# Mutations in a minibinder against bacterial 5-hydroxyisourate hydrolase

The target was bacterial 5-hydroxyisourate hydrolase.

Target sequence: MSEQTAARLTTHVLDTSLGRPASGIAVTLWRLGHGGGREKVAEAVTNADGRCDAPLMAGETFAVGEYELVFAAGTYFDATGRDLPEPKFLSDVVIRFGIADKTHYHVPLLISPFGYSTYRGS

Starting binder sequence: SKNYDFSSLTAEDLKAMLIHNQKPVVSLLESKRAAGEKPTERERKFIRETLDIIYHAAKEIIKREGSLSQRIIDLIKELIKKLRQQ

Folding the sequences together gives this model.
Amino acid sequence: MSEQTAARLTTHVLDTSLGRPASGIAVTLWRLGHGGGREKVAEAVTNADGRCDAPLMAGETFAVGEYELVFAAGTYFDATGRDLPEPKFLSDVVIRFGIADKTHYHVPLLISPFGYSTYRGS
Amino acid sequence: SKNYDFSSLTAEDLKAMLIHNQKPVVSLLESKRAAGEKPTERERKFIRETLDIIYHAAKEIIKREGSLSQRIIDLIKELIKKLRQQ
């Protein structure tokens, strides 16, 4: 494998309230268009490691631009047997971010029922 | 830890998780002290469970890297200080 990372977009979801990967969370990637529209670029469900089996964007599909990652956290919390109020404090978690270069972008999500964090990882 | 799955997490992930979990415990303890209240049983359970995650994350970081960064050490010291003020 090359020492230089090919341009791709990846994520990793950690359930910080349980201290483990968040398996089974639905992730949708949207590219933001001119005029306020958006285009769905990818969909995935996190695997047992809390990752997607393939990059959300890679190769010829990788493009500079503005994006949103949408995580279906509420559905995930329901599947883990949590007893949470309705409406939930967190249901969909949306991360809007920019890609300025053709490099590896890793955008993890740390999530619990009442809070989340993201950052640009490696 | 038997209850935690760190196998897919990088050291960076573990550090981020530790920081993320430390913050709400400190905030809760500060809030209770400011109000002159002791944590409820439910809050003590949350504290214990979160401290357990923090402890095992720190242990795993040390296992992989040999030490904790000064930033992480300072966060753990802050946490211990707030716990002792109970």

All structures, and all gains or losses in binding, were computed rather than measured.

## Helix 1 and the N-terminal loop

The first variant, N21Y, ranked far lower than the starting design. Asn21, on binder helix 1, had rested against target Thr16 and hydrogen bonded to its backbone. With tyrosine, the complex could not be modelled reliably. A compact amide probably suited this close approach to the target loop better than a bulky ring.

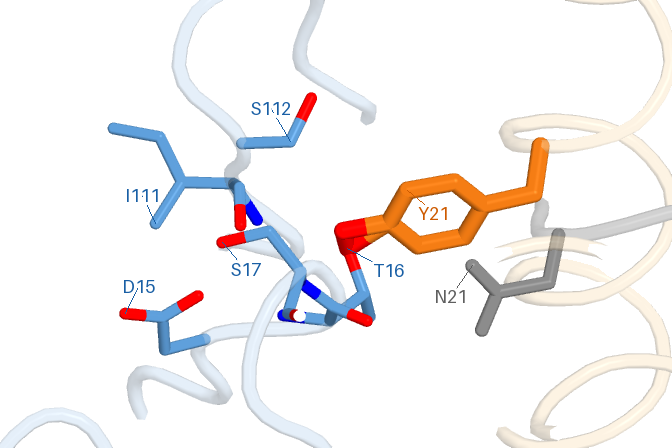
N21Y near target Asp15, Thr16 and Ser17, with the old side chain gray, the new one orange and target residues blue. Dashes in these pictures mark polar contacts in a single prediction; a bond that most other predictions lack is treated as absent in the text.

H20N sent computed binding sharply down from the start. Binder His20 had hydrogen bonded to target Thr16 and Ser117 and also lain against Leu110 and Tyr116. The variant had no dependable placement, but asparagine, although able to hydrogen bond, may have been too small to cover this patch.

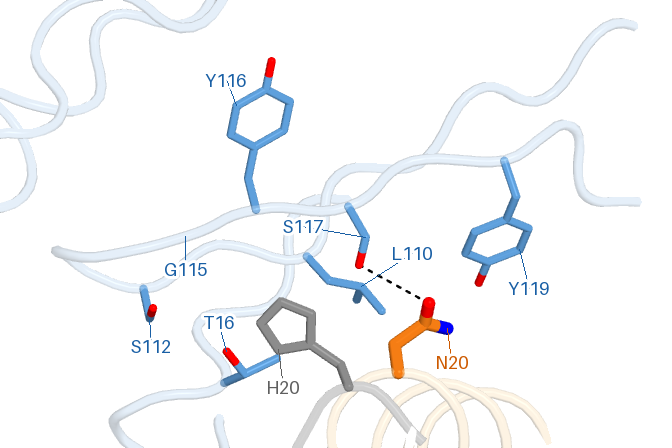
H20N beside target Thr16, Leu110, Tyr116 and Ser117.

S8Q was predicted to bind worse than the starting design. In the binder's N-terminal loop, Ser8 had touched target Asp49 and made a backbone hydrogen bond to Arg51. The longer glutamine may have disturbed that approach, although its model was too uncertain to tell.

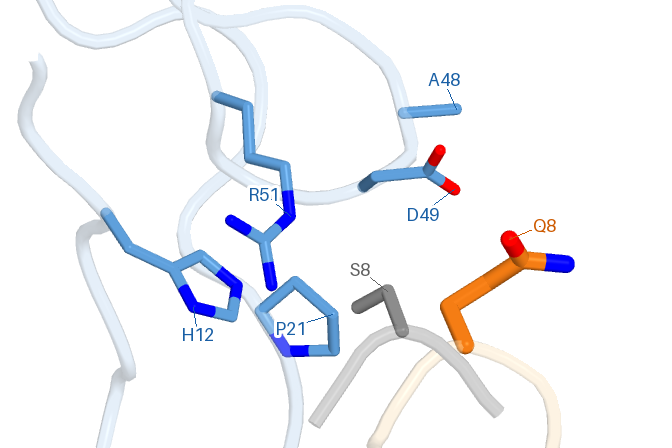
S8Q with target Pro21, Asp49 and Arg51.

## Around target Thr16 and Leu110

With A57Y, predicted affinity rose greatly over the start. Ala57, on binder helix 2, had made no consistent contact, whereas tyrosine reached target Gly19 and hydrogen bonded to the backbone of Thr16. A longer side chain with a polar tip seemed to suit this exposed loop backbone.

Elsewhere, binder Asn21 gained a hydrogen bond to target Thr16, Ile53 met target Leu18, and Ser8 moved from target Asp49 to Pro21. Binder Leu9 left target Leu14, and Asp13 lost its hydrogen bond to target His12. This variant became the best design so far, and A57Y was carried forward.

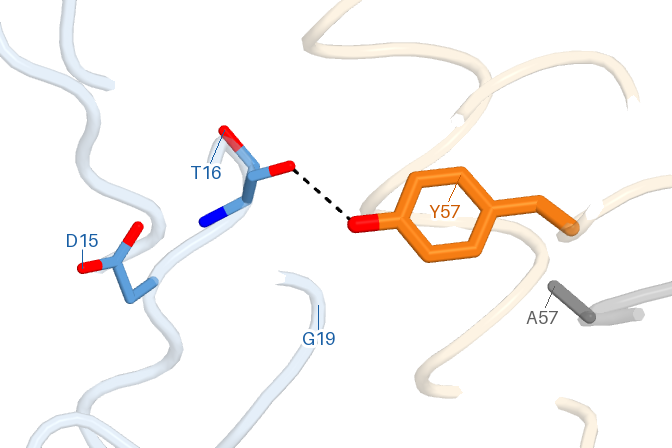
A57Y next to target Asp15, Thr16 and Gly19.

Adding H20F left computed binding essentially unchanged. Phenylalanine gave up the histidine's hydrogen bond to target Ser117, but still covered Thr16, Leu110, Tyr116 and Ser117 and also reached Gly115. Together with H20N, this suggested that a flat ring filling the space mattered more than polarity. His20 was retained.

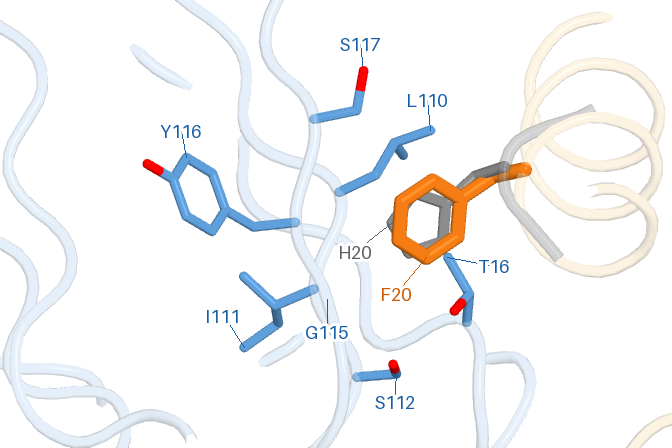
H20F among target Thr16, Leu110, Gly115, Tyr116 and Ser117.

By the score, I53V was far inferior to the A57Y design. Ile53 on helix 2 had leaned on target Leu18, while valine only grazed Thr16 and Ser17. Binder Tyr4 picked up contact with Leu18, and Ser8 lost target Pro21. Valine is just one carbon smaller, so hydrophobic reach appeared to be important here.

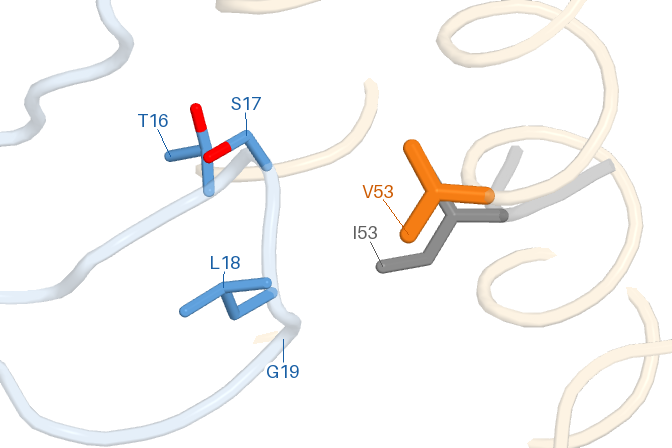
I53V facing target Thr16, Ser17 and Leu18.

A16I ranked lower than the best design so far. Ala16 on helix 1 had scarcely reached target Leu110, and isoleucine made fuller contact with it. Pairing hydrophobic side chains would usually be favorable, so the contacts did not explain the decline.

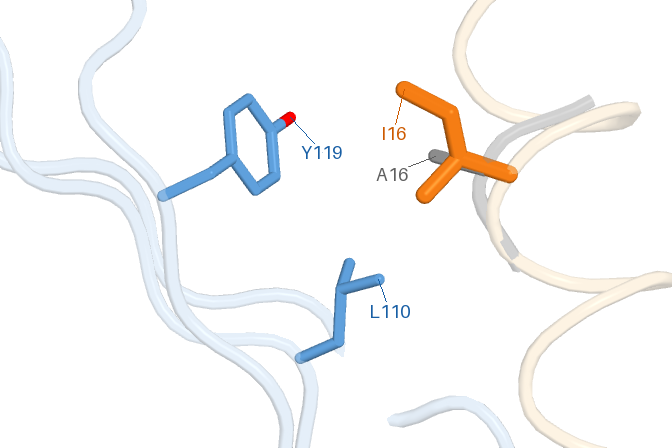
A16I with target Leu110 and Tyr119.

## Along the target stretch from Leu14 to Pro21

Predicted affinity fell steeply when Y4V was made in the A57Y design. Tyr4, in the binder loop, had only brushed target Leu18, and the valine variant could not be placed with confidence. So light a contact did not account for so large a loss, though the ring may have helped organize the loop.

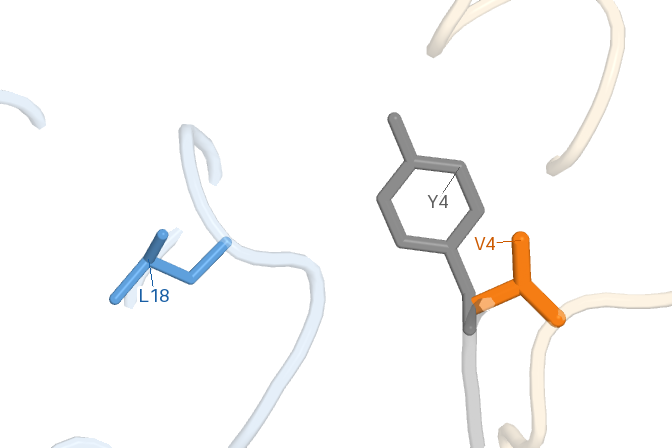
Y4V near target Leu18.

At the neighboring position, D5H brought computed binding down. Both the original aspartate and the histidine made only glancing contact with target Gly19. The mutation removed a negative charge from the binder loop, but the contacts offered no clear cause for the result.

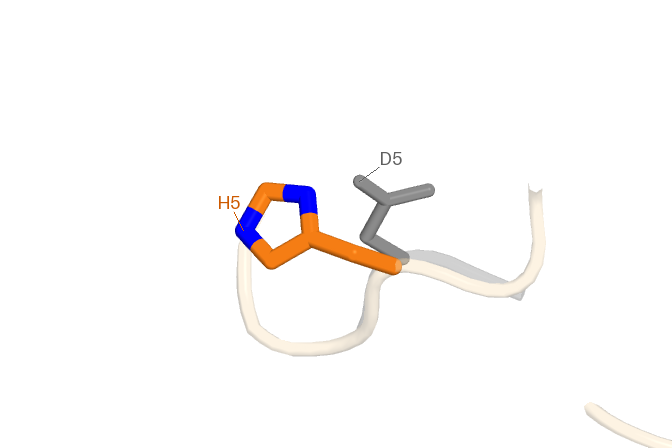
D5H, with no target residue close enough to be drawn.

N21R was predicted to bind much worse than the A57Y design. Binder Asn21 had nestled against target Thr16 and hydrogen bonded with it, including to its backbone. Arginine gave no trustworthy binding arrangement. As with tyrosine, the ability to donate hydrogen bonds apparently could not make up for excess size.

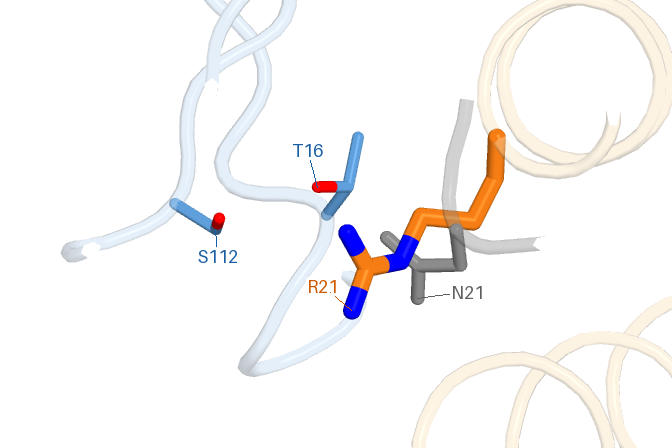
N21R beside target Thr16 and Ser112.

M17W ranked far below the best design so far. From helix 1, Met17 had stretched across target Leu14, Thr16 and Gly19. The tryptophan complex was too uncertain to interpret, but a rigid indole plausibly could not follow a surface that slender, flexible methionine fitted.

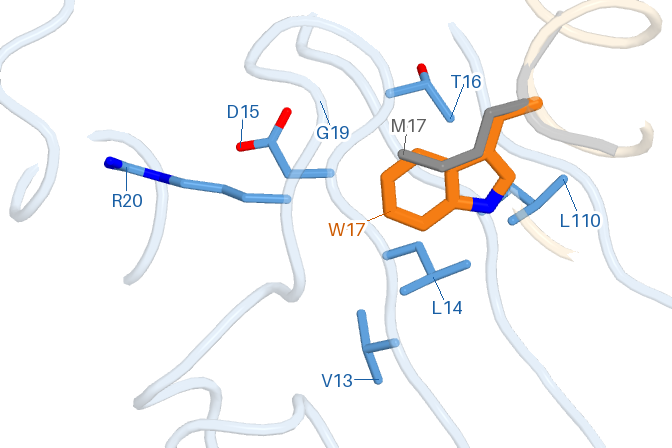
M17W laid onto the earlier design's pose, with target Leu14, Thr16 and Gly19.

Y57M was inferior by the score to the design with tyrosine. Methionine only skimmed target Thr16 and Gly19, losing the hydrogen bond to the Thr16 backbone and the firmer contact with Gly19. Length and hydrophobicity alone seemed insufficient at this binder position.

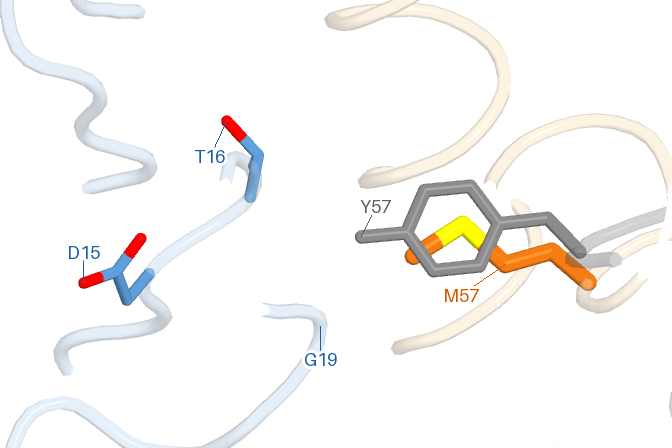
Y57M near target Asp15, Thr16 and Gly19.

Y57E ranked about level with the tyrosine design. Glutamate kept neither of tyrosine's contacts and made no stable ones of its own. Binder Ser8 also lost target Pro21, Ile53 lost target Leu18, and Asn21 lost a hydrogen bond to Thr16.

The binder loop may have compensated: Asn3 gained a backbone hydrogen bond to target Arg20, Tyr4 settled against Leu18, and Asp5 bonded backbone to backbone with Gly19. Tyrosine's contacts therefore did not appear to be the only route to this rank. Tyr57 stayed in the design.

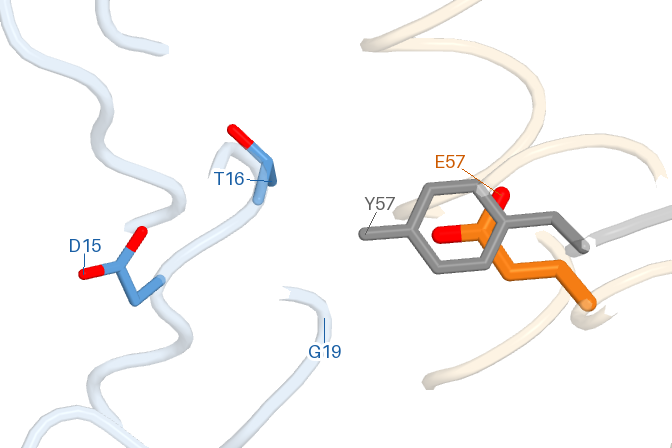
Y57E with target Asp15, Thr16 and Gly19.

Computed binding went far down with M17D. In place of methionine's contacts with target Leu14, Thr16 and Gly19, there was no reliable model of the complex. Aspartate is short and charged, and burying it beside Leu14 would probably strip away its water without supplying a partner for the charge.

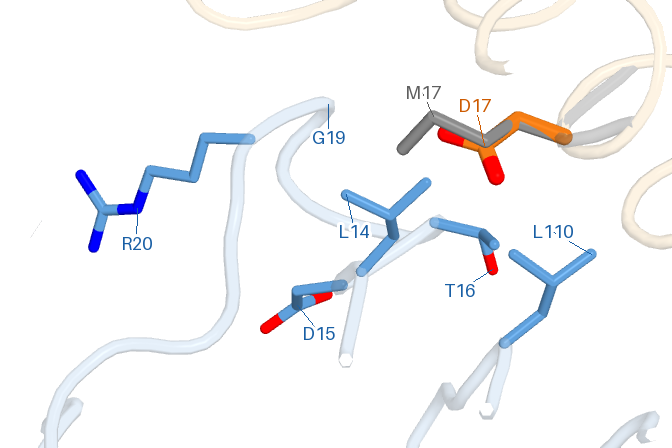
M17D laid onto the earlier design's pose, beside target Leu14, Thr16 and Gly19.

## Facing target Tyr119 and Phe114

A16R was predicted to bind better than the A57Y design. Where alanine had only grazed target Leu110, arginine extended to Tyr119, lying against it and forming a hydrogen bond. Binder Leu9 also regained target Leu14. Given the isoleucine result, a long side chain with a polar end seemed more useful than branched bulk near the helix. A57Y+A16R became the best design so far.

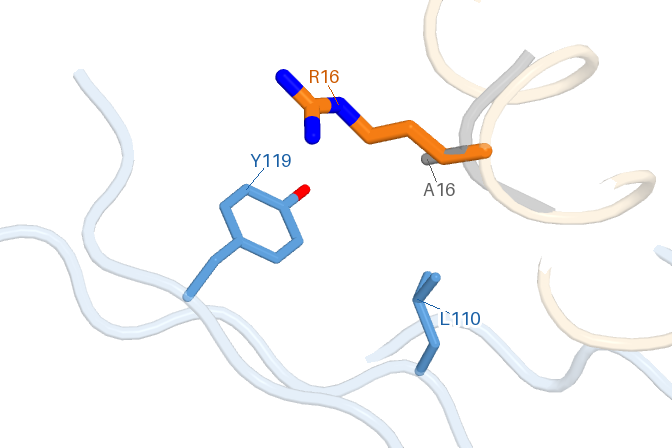
A16R next to target Leu110 and Tyr119.

On that background, F46S left predicted affinity about where it was. Phe46 on helix 2 had rested on target Phe114, which serine hardly reached, while binder His20 gained a hydrogen bond to the backbone of target Gly115. Either the aromatic contact contributed little or the new bond offset its loss. The mutation was not kept.

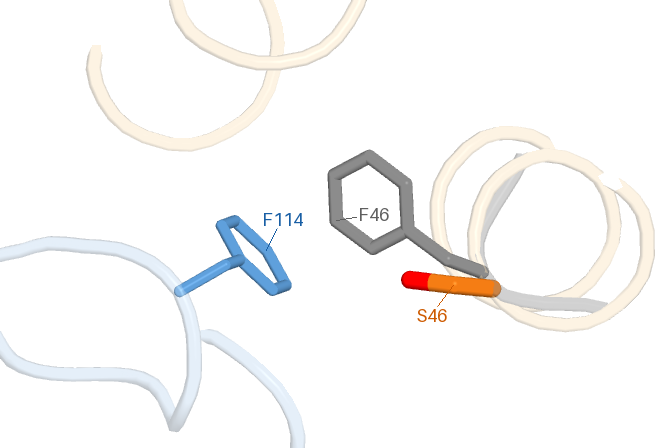
F46S opposite target Phe114.

P24L ranked higher than A57Y+A16R. Binder Pro24 had sat against target Phe114, whereas leucine made only light contact with Ser112, Phe114 and Gly115, so tighter packing did not explain the gain. Proline lacks the backbone NH used in helical hydrogen bonding, and replacing it may have steadied helix 1. P24L joined the best design so far.

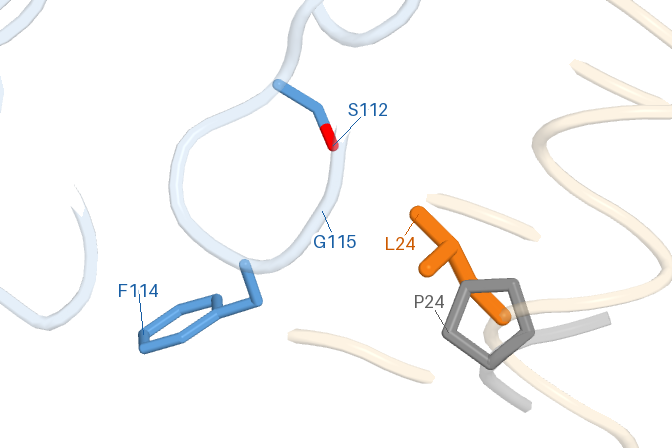
P24L near target Ser112, Phe114 and Gly115.

## The patch at target Leu14 and Pro21

L9N lowered predicted affinity relative to A57Y+A16R+P24L. Leu9 in the binder loop had pressed against target Pro21, while asparagine made only faint contacts with Leu14, Gly19, Arg20 and Pro21. A polar amide was probably a poorer partner for the nonpolar proline ring.

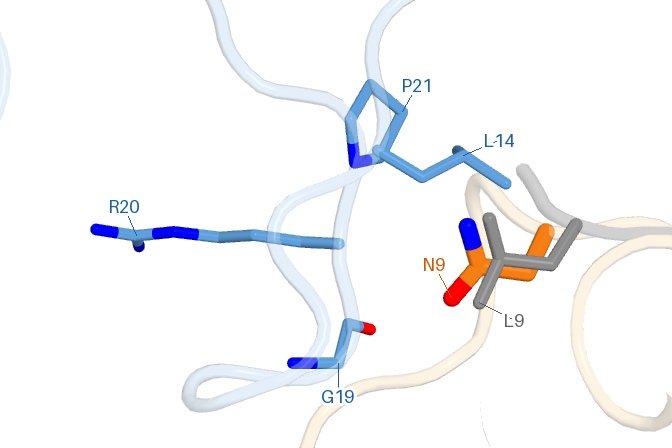
L9N among target Leu14, Gly19, Arg20 and Pro21.

Against the same design, M17V was predicted to bind worse. Valine kept methionine's contacts with target Leu14 and Thr16 but fell short of Gly19. Binder Phe6 also lost Gly19, and Arg16 lost its hydrogen bond to target Tyr119. Binder Ser8 shifted from target Pro21 to Asp49, Tyr4 met Gly19, and His20 hydrogen bonded to Thr16, evidently without making up the difference. Along with tryptophan and aspartate, valine pointed to a preference for a long, flexible, nonpolar side chain.

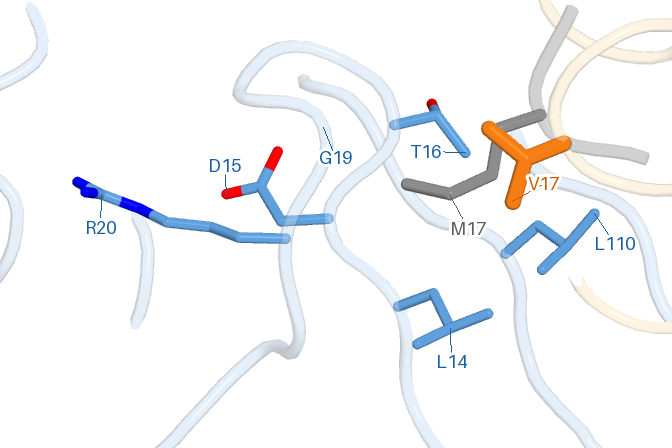
M17V beside target Leu14, Thr16 and Gly19.

## The interface as a whole

The best design overall was A57Y+A16R+P24L, which ranked far higher than the start and had a confidently predicted interface.

Final binder sequence: SKNYDFSSLTAEDLKRMLIHNQKLVVSLLESKRAAGEKPTERERKFIRETLDIIYHYAKEIIKREGSLSQRIIDLIKELIKKLRQQ

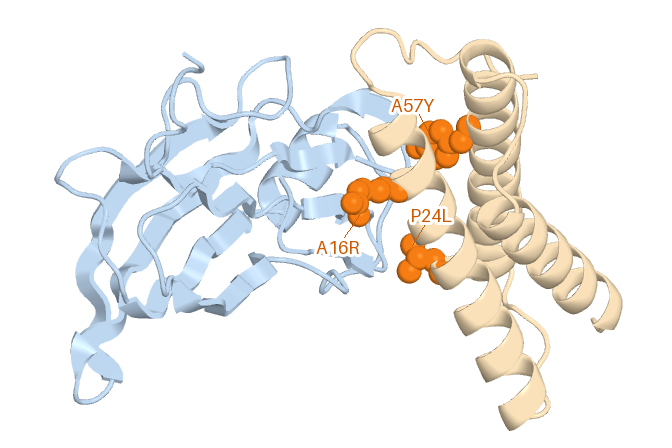
The final complex, with the target pale blue, the binder pale orange and the side chains changed by A57Y+A16R+P24L as orange spheres.

The predictions favored a binder whose helix 1 fitted closely around target Thr16 and the neighboring strands. That meant flexible, nonpolar methionine at binder position 17, a ring such as histidine or phenylalanine at 20, and compact asparagine at 21 to bond with the target backbone. Arginine at 16 extended the interface to target Tyr119, and leucine was preferred to proline at 24.

On helix 2, the predictions favored isoleucine at 53, within reach of target Leu18. Position 57 did best with tyrosine or with glutamate, which came with a different set of contacts, while position 46 tolerated losing its ring. In the binder loop, Tyr4, Asp5, Ser8 and Leu9 each outranked the one alternative tried.

The changes to avoid, by these predictions, were large side chains at 21, smaller ones at 20 or 53, and a bulky, charged or shorter replacement at 17. Valine at 4, a polar amide at 9, isoleucine at 16, and alanine or methionine at 57 were also disfavored.